The surface this binder covers is mostly helical, with leucine, isoleucine and aromatic side chains lying among charged and polar ones. It belongs to an AraC family transcriptional regulator from Escherichia coli, and the binder is a 91-residue minibinder that meets it with two helices. All structures and effects described here come from computer prediction, not from measurement.

Target sequence: MMRTKVFNNLLEWIEENLSAKMKVDDIAKKSGYSRRYIYQLFVDKLGVSPIEYLRGRRLCQATNWLKLTNASGQQIANKLGYSCYQAFSRDFRKHFNVSPIEFRKNHEWNMNGIQVTPFISEISSDISLCEILN

Starting binder: HEEDIERMIERYEERLKELAEILEEMEKEFFEKIEEDDDDDEENEDEKKWIKYKMIKVIYVFWKIHDIKEQIQILEEARKERKEKKRQKKE

Computed backbone of the complex, before any changes:
């Protein structure tokens, strides 16, 4: 089983190289592991598939464009590699529980950009982490 | 205002320095603990949960740092676009 330190280094590489075009195959090539092992590793460590992980990270990028630019939902969808706005909006709502339009209107966006993910619910109650992230 | 964009970038850069220091400390504490317990024997369920919890905390701070870097990049692009618009208006 891959050690936690090596996995965290892989996640750092993903963040540094994240793009609309990054695929699980790119992660496999970087790590030297098979696609199957990468899937098992992500599920074991994070409780989500690597595809779901990449999708969630791209959706977080969308929040930055929604708050910091006047880019349309379609422009954001295109930049993130979605085939259409409806697919982007569905995934965004699934991840953030609000529409992209509603997210943009919310003046209480705290500039942190990252919602507490449903990966591990215990994190949302960590007061010291909430203070760091806020 | 172009001044507002520059102030935002400065605040983000300062916050980025703070978070980088916090992350370094968190990684040091977390990974030193794992190395002390790093044998091939199977760990109990409570220890596995603790390791996963601490790993996720480190990752959240790392995600925040990356998010701020992207926010800075977006703001720098917005500033560049404003300069290009002014140049085009002047002919």
């Amino acid at each position: 089983m891959m050690r936690t330190k090596v996995f965290n280094n892989l996640l750092e590489w993903i963040e540094e190289n994240l793009s609309a075009k990054m695929k699980v195959d790119d992660i496999a090539k970087k790590s030297g592991y098979s696609r199957r092992y990468i899937y098992q590793l992500f599920v074991d460590k994070l409780g989500v598939s690597p595809i779901e992980y990449l999708r969630g990270r791209r959706l977080c990028q969308a929040t930055n464009w929604l708050k910091l630019t006047n880019a349309s939902g379609q422009q954001i969808a295109n930049k993130l590699g979605y085939s259409c706005y409806q697919a982007f909006s569905r995934d965004f709502r699934k991840h953030f529980n609000v529409s992209p339009i509603e997210f943009r209107k919310n003046h209480e966006w705290n500039m942190n950009g990252i919602q507490v993910t449903p990966f591990i619910s215990e994190i949302s109650s960590d007061i010291s982490l909430c203070e760091i992230l806020n | 205002h172009e001044e507002d964009i520059e102030r935002m970038i400065e605040r983000y850069e300062e916050r980025l320095k703070e978070l980088a220091e916090i992350l370094e400390e968190m990684e040091k504490e977390f990974f030193e603990k794992i190395e002390e317990d790093d044998d091939d024997d199977e760990e109990n369920e409570d220890e596995k949960k603790w390791i996963k919890y601490k790993m996720i905390k480190v990752i959240y701070v790392f995600w925040k740092i990356h998010d701020i870097k992207e926010q800075i990049q977006i703001l720098e692009e917005a500033r560049k676009e404003r300069k290009e618009k002014k140049r085009q208006k002047k002919e």

Every edit is in the binder, and each mutant is built from and compared with the best design so far, initially the starting binder.

Q: Should binding be worse with arginine in place of Lys52, leucine in place of Met55 and phenylalanine in place of Leu75?

A: Yes, predicted binding is far worse, and the binder cannot be placed reliably. Lys52 normally hydrogen-bonds to the target's Asp44 backbone, Met55 rests against target Thr4, Phe7 and Lys45, and Leu75 grazes target Leu68. Branched leucine may fit less well than flexible methionine, but no edit is isolated.

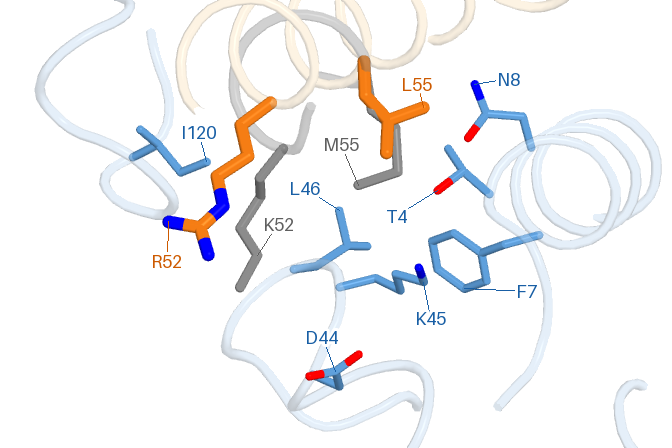
Leucine in place of Met55 and arginine in place of Lys52, overlaid on the earlier pose, with old side chains gray, new ones orange and target residues, including Phe7 and Asp44, blue. Throughout, dashed lines are the polar contacts of just the one model drawn; the description keeps to bonds found in a majority of the models.

Q: What's the verdict on leucine in place of Phe31, serine in place of His66 and isoleucine in place of Leu75?

A: Very unfavourable, with much weaker predicted binding and no dependable pose. Phe31 covers target Thr4, Lys5 and Asn8, while His66 meets target Glu15 and Glu16. Smaller side chains may leave both patches uncovered.

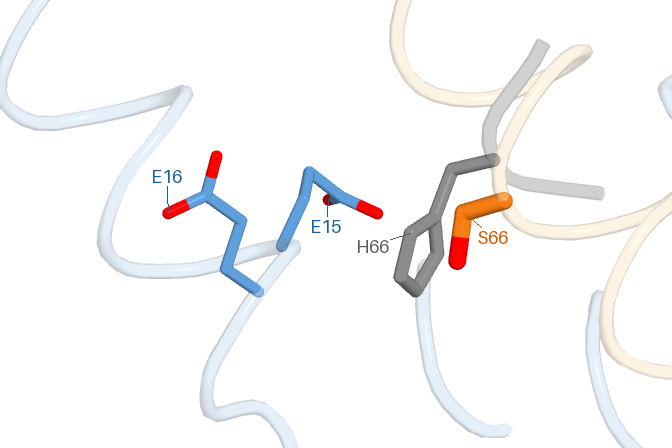
Serine in place of His66, overlaid on the earlier pose beside target Glu15 and Glu16.

Q: Is binding worse or better with serine in place of Arg15, arginine in place of Tyr53 and tyrosine in place of Asp67?

A: Far worse, as modelled, with the binder's position uncertain. The original residues hydrogen-bond to the target's Ile132 backbone, Asp126 and Asn64, respectively. Disturbing these polar links together plausibly unseats the binder.

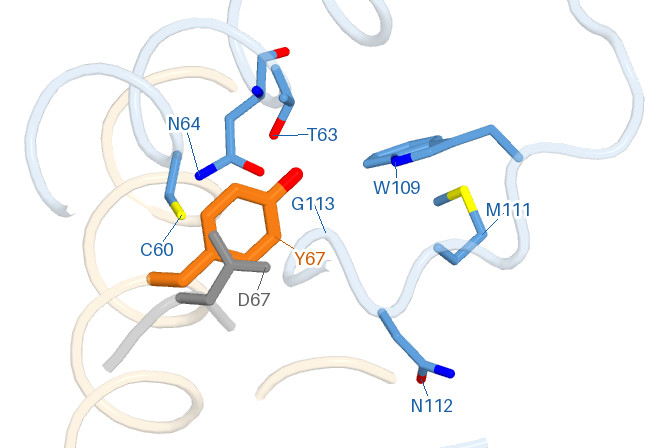
Tyrosine in place of Asp67, overlaid on the earlier pose near target Asn64 and Trp109.

Q: Would leucine in place of Glu27, phenylalanine in place of Met55 and methionine in place of Gln71 compromise the binder's hold?

A: Yes, the predicted hold weakens greatly, and no clear pose emerges. Glu27 has no steady target contact to lose. A rigid ring at 55 may crowd target Phe7, however, and methionine cannot reproduce Gln71's hydrogen bond to target Asn64.

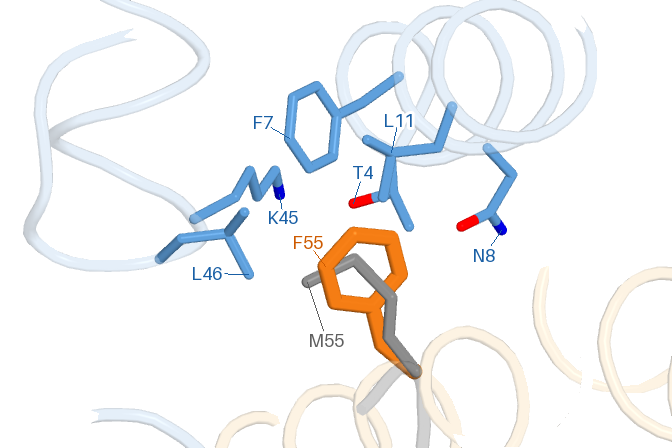
Phenylalanine in place of Met55, near target Thr4, Phe7 and Lys45.

Q: Does the binder become less sticky with valine in place of Met55, glutamate in place of Lys57 and phenylalanine in place of Ile59?

A: Yes, much less sticky in the prediction, with no trustworthy placement. Lys57 forms a salt bridge with target Asp126, which glutamate would probably repel. Valine also shortens the reach at 55, and phenylalanine may be too bulky where Ile59 meets target Asn8 and Leu11.

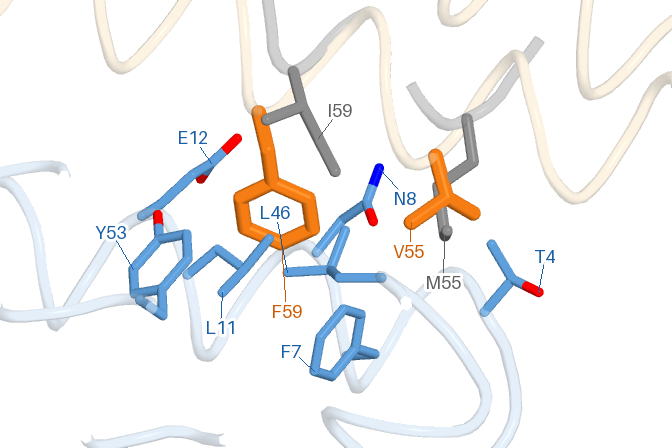
Valine in place of Met55 and phenylalanine in place of Ile59, overlaid on the earlier pose near target Phe7 and Leu11.

Q: What's the verdict on phenylalanine in place of Gln71?

A: Unfavourable, with weaker predicted binding. Glutamine hydrogen-bonds to target Asn64 and lies against it, Leu68 and Trp109; the ring keeps only Leu68. Binder Tyr12 and Glu70 also lose touch with target Met111 and Gln61, respectively. This single edit suggests that the site prefers a polar amide to aromatic bulk.

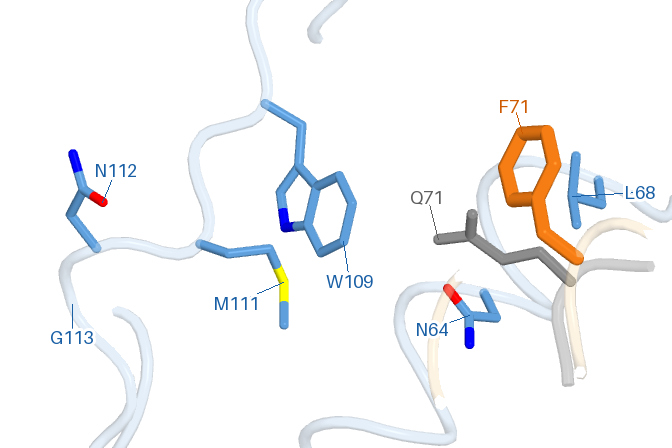
Phenylalanine in place of Gln71, near target Asn64, Leu68 and Trp109.

Q: Is binding worse or better with methionine in place of Leu19, tyrosine in place of Phe30 and leucine in place of Phe62?

A: Worse, by prediction. Position 19 still only brushes target Ile132, but Tyr30 loses the contact with target Thr4, and Leu62 keeps target Leu11 and Glu12 while missing Glu15. These losses may matter, although packing also shifts around target Ile120 and Ile132.

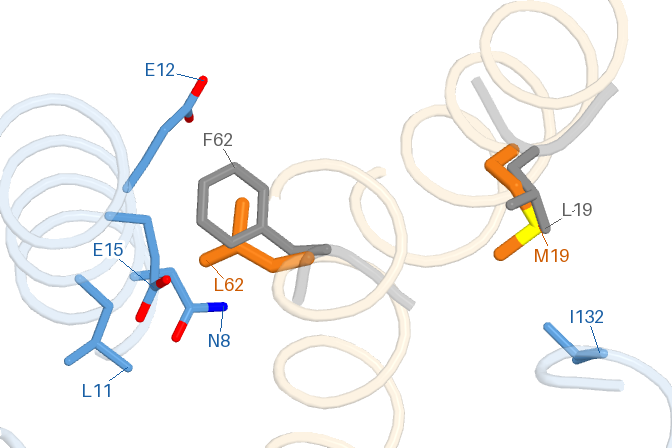
Leucine in place of Phe62 and methionine in place of Leu19, with target Leu11, Glu15 and Ile132.

Q: Should binding be worse with leucine in place of Lys57, leucine in place of Tyr60 and arginine in place of Glu70?

A: No, it is predicted to be better, and this mutant becomes the best design so far. Leu57 gives up the salt bridge to target Asp126 but stays against Leu129. Leu60 loses target Val116 and Thr117 and sits among the target's nonpolar Ile120, Ile123, Leu129 and Leu133.

Arg70 trades hydrogen bonds with target Gln61 and Asn64 for a salt bridge and a backbone hydrogen bond with target Glu15, though it approaches the target's like-charged Arg57. The gain could come from charge pairing, hydrophobic fit or both.

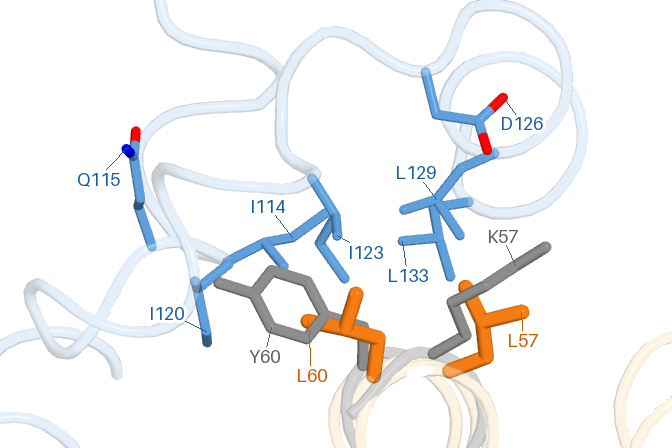
Leucine in place of both Tyr60 and Lys57, near target Ile120, Asp126 and Leu129.

Q: Would valine in place of Lys64 compromise the hold?

A: Yes, severely in the prediction, leaving no reliable pose. Lys64 lies along target Leu133 and hydrogen-bonds to its backbone. Valine's short side chain cannot donate that bond, which probably contributes to the loss.

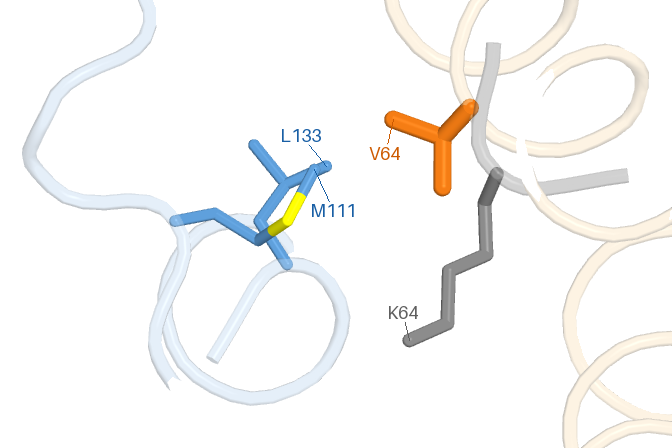
Valine in place of Lys64, near target Met111 and Leu133.

Q: Does the binder become less sticky with methionine in place of Ile56, methionine in place of Leu60 and glutamate in place of Lys64?

A: Yes, far less sticky as computed, and its placement is unresolved. Ile56 and Leu60 cover the hydrophobic patch around target Ile123, where methionines may fit less snugly. Glutamate also cannot donate Lys64's hydrogen bond to the target backbone.

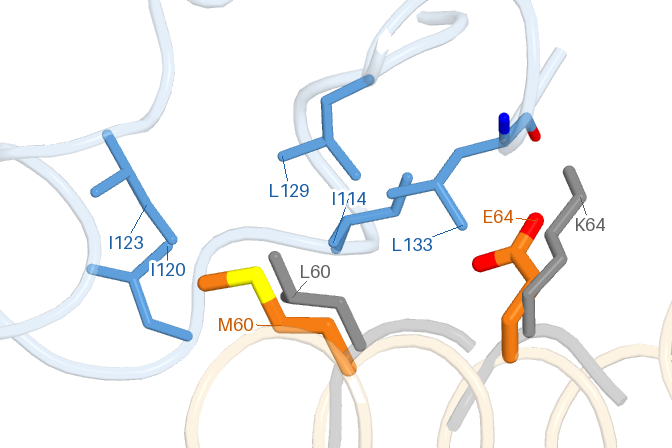
Methionine in place of Leu60 and glutamate in place of Lys64, overlaid on the earlier pose near target Ile123 and Leu133.

Q: What's the verdict on lysine in place of Glu36, tyrosine in place of Met55 and valine in place of Lys64?

A: Unfavourable: predicted binding weakens. In the binder's loop, Lys36 loses glutamate's contacts with target Arg3 and Thr4, perhaps through repulsion by the arginine. Tyr55 gains a hydrogen bond to target Asn8 but leaves Phe7 and Lys45. Val64 touches target Ile114 and Leu133 without the backbone bond. Valine thus permits a pose in this combination, possibly helped by new contacts between the binder's first helix and target Trp109 and Met111.

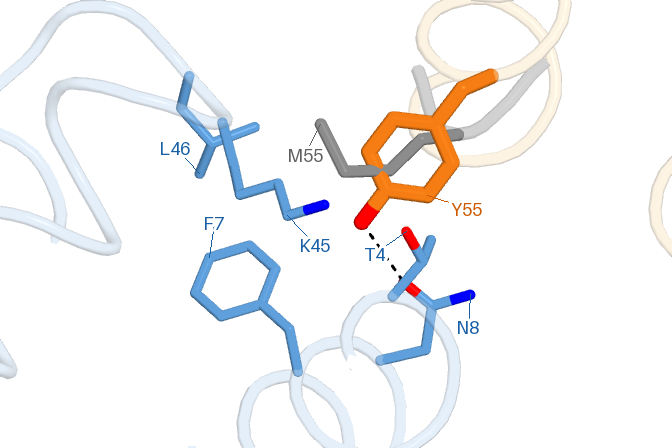
Tyrosine in place of Met55, near target Thr4, Phe7 and Asn8.

Q: Is binding worse or better with arginine in place of Lys64?

A: Neither; predicted binding is about the same, and lysine stays. Arginine preserves both the packing and the backbone hydrogen bond at target Leu133, suggesting that either long, positive donor serves here.

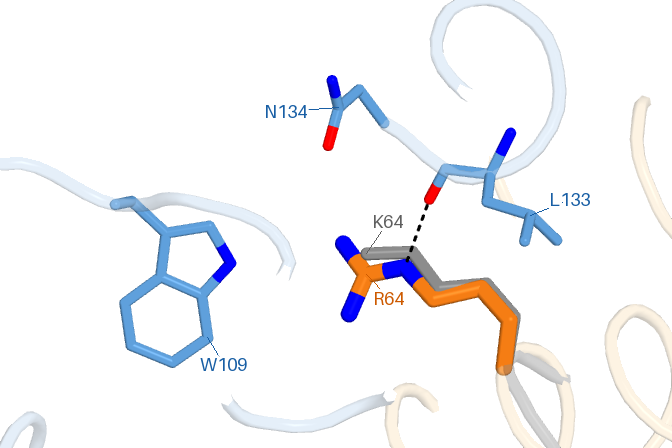
Arginine in place of Lys64, near target Trp109, Leu133 and Asn134.

Q: Would serine in place of Glu36, threonine in place of Ile59 and methionine in place of Leu75 compromise the hold?

A: Yes, the modelled hold is far weaker, with no convincing pose. Serine may be too short to reach target Arg3 and Thr4, while threonine brings a polar hydroxyl to the spot beside target Leu11. Leu75 has little contact to lose, but the effects cannot be separated.

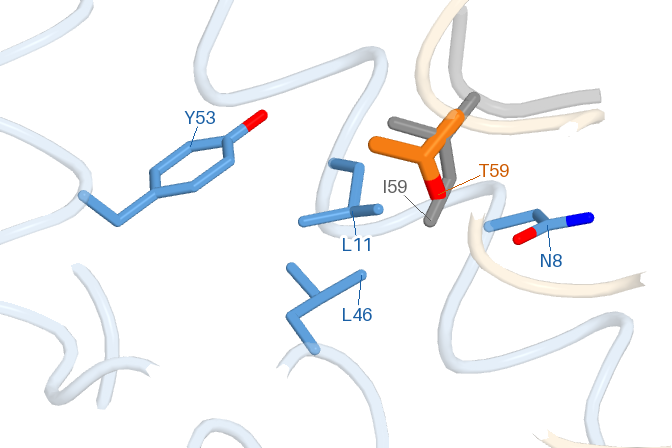
Threonine in place of Ile59, near target Asn8 and Leu11.

Q: Does the binder become less sticky with isoleucine in place of Phe30, phenylalanine in place of Tyr53 and tyrosine in place of Phe62?

A: Yes, it is predicted to be much less sticky, and its position is unclear. Removing the hydroxyl at binder position 53 rules out that group's hydrogen bond to target Asp126. Adding one at 62 may disturb packing on target Leu11 and Glu12, and Ile30 may miss target Thr4.

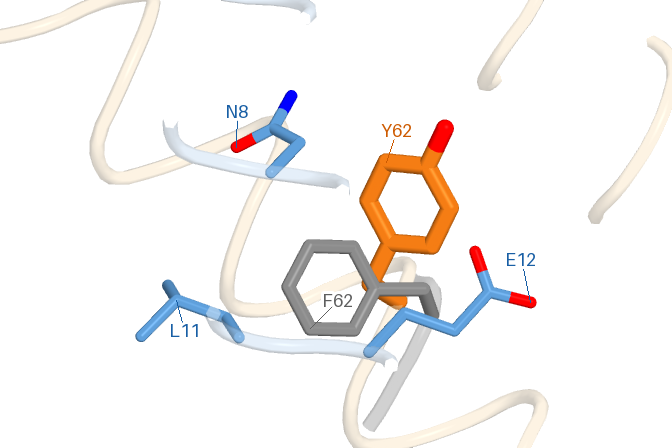
Tyrosine in place of Phe62, near target Asn8, Leu11 and Glu12.

Q: Should binding be worse with tyrosine in place of Leu19, serine in place of Leu57 and histidine in place of Leu60?

A: Yes, far worse in the prediction, which finds no settled pose. Leu19 only skims target Ile132, but the other two leucines both contact target Leu129. Polar replacements probably suit that oily patch poorly.

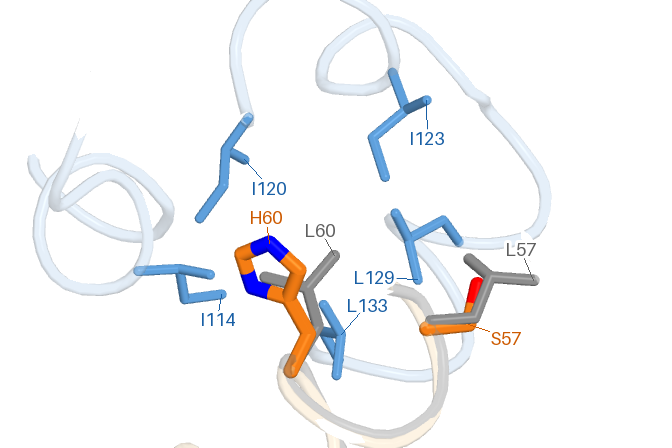
Histidine in place of Leu60 and serine in place of Leu57, overlaid on the earlier pose near target Leu129 and Leu133.

Q: What's the verdict on methionine in place of Phe62?

A: Favourable: predicted binding improves, and the edit is carried forward. Methionine keeps target Leu11 and Glu12 and also reaches Glu15, while binder His66 gains a hydrogen bond to target Glu12. A flexible, unbranched chain seems to follow this helical surface better than a ring does.

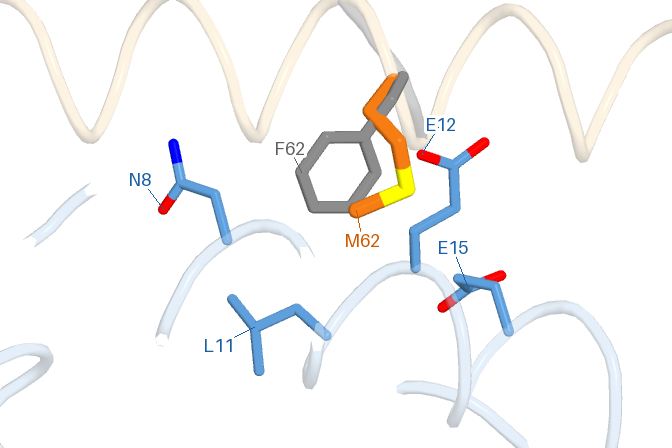
Methionine in place of Phe62, near target Leu11, Glu12 and Glu15.

Q: Is binding worse or better with aspartate in place of Glu35, valine in place of Leu60 and histidine in place of Trp63?

A: Better, as predicted, and all three edits are kept. Asp35 makes no steady contact, and Val60 retains target Leu129 and Leu133 but leaves Ile120. His63 gives up target Phe119 and Ile120 while preserving contact with target Glu15, Tyr53 and Arg57, including the hydrogen bond to that tyrosine.

Elsewhere, binder Leu19 settles against target Ile132 and binder Glu36 hydrogen-bonds to target Thr4, though His66 loses its new bond. Smaller side chains may let the binder seat differently, but the contacts do not clearly explain the gain.

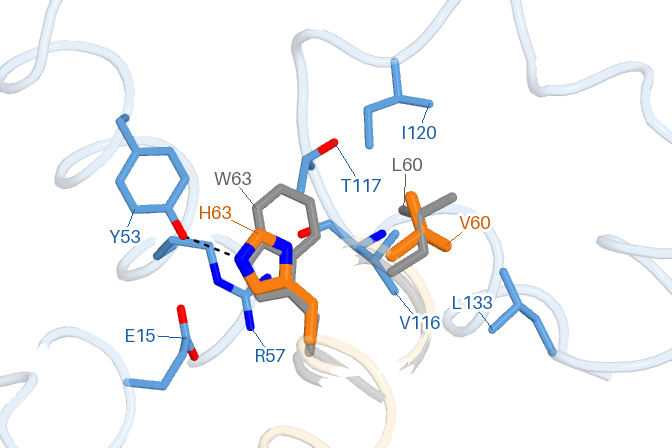
Histidine in place of Trp63 and valine in place of Leu60, near target Glu15, Tyr53, Arg57 and Leu133.

This last mutant is the best overall, with a confidently modelled interface and far better predicted binding than the start. It carries Asp35, Leu57, Val60, Met62, His63 and Arg70.

Final binder: HEEDIERMIERYEERLKELAEILEEMEKEFFEKIDEDDDDDEENEDEKKWIKYKMILVIVVMHKIHDIKRQIQILEEARKERKEKKRQKKE

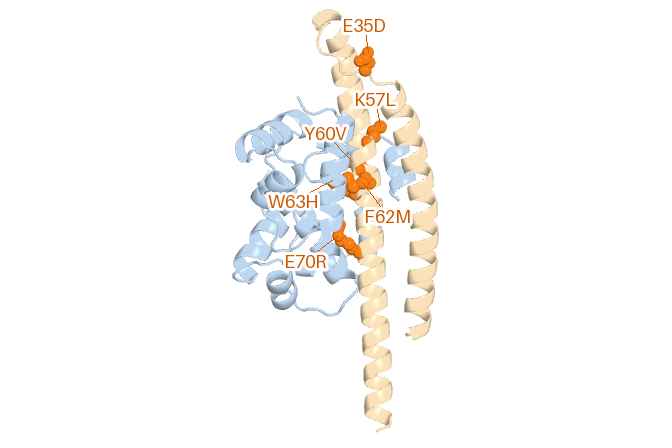
The whole final complex, with the target pale blue, the binder pale orange and side chains that differ from the start as orange spheres.

The predictions favour a binder whose second helix carries most of the interface. They favour aliphatic side chains at 56, 57 and 60 against target Ile123, Leu129 and Leu133, and methionine at 55, isoleucine at 59 and methionine at 62 along the target helix bearing Phe7 and Leu11. Binder Phe30, Phe31 and Glu36 add contacts around target Thr4.

Among polar binder residues, the predictions favour lysine or arginine at 64 for the target's Leu133 backbone and glutamine at 71 for target Asn64. They also support tyrosine at 53 for target Asp126, histidine at 63 for target Tyr53 and arginine at 70 for target Glu15.

Single edits argue against valine at 64 and phenylalanine at 71, and for methionine over phenylalanine at 62. All other preferences rest on combined edits and are less certain, including avoiding rings or branched chains at 55, polar residues at 57, 59 and 60, and a positive charge at 36.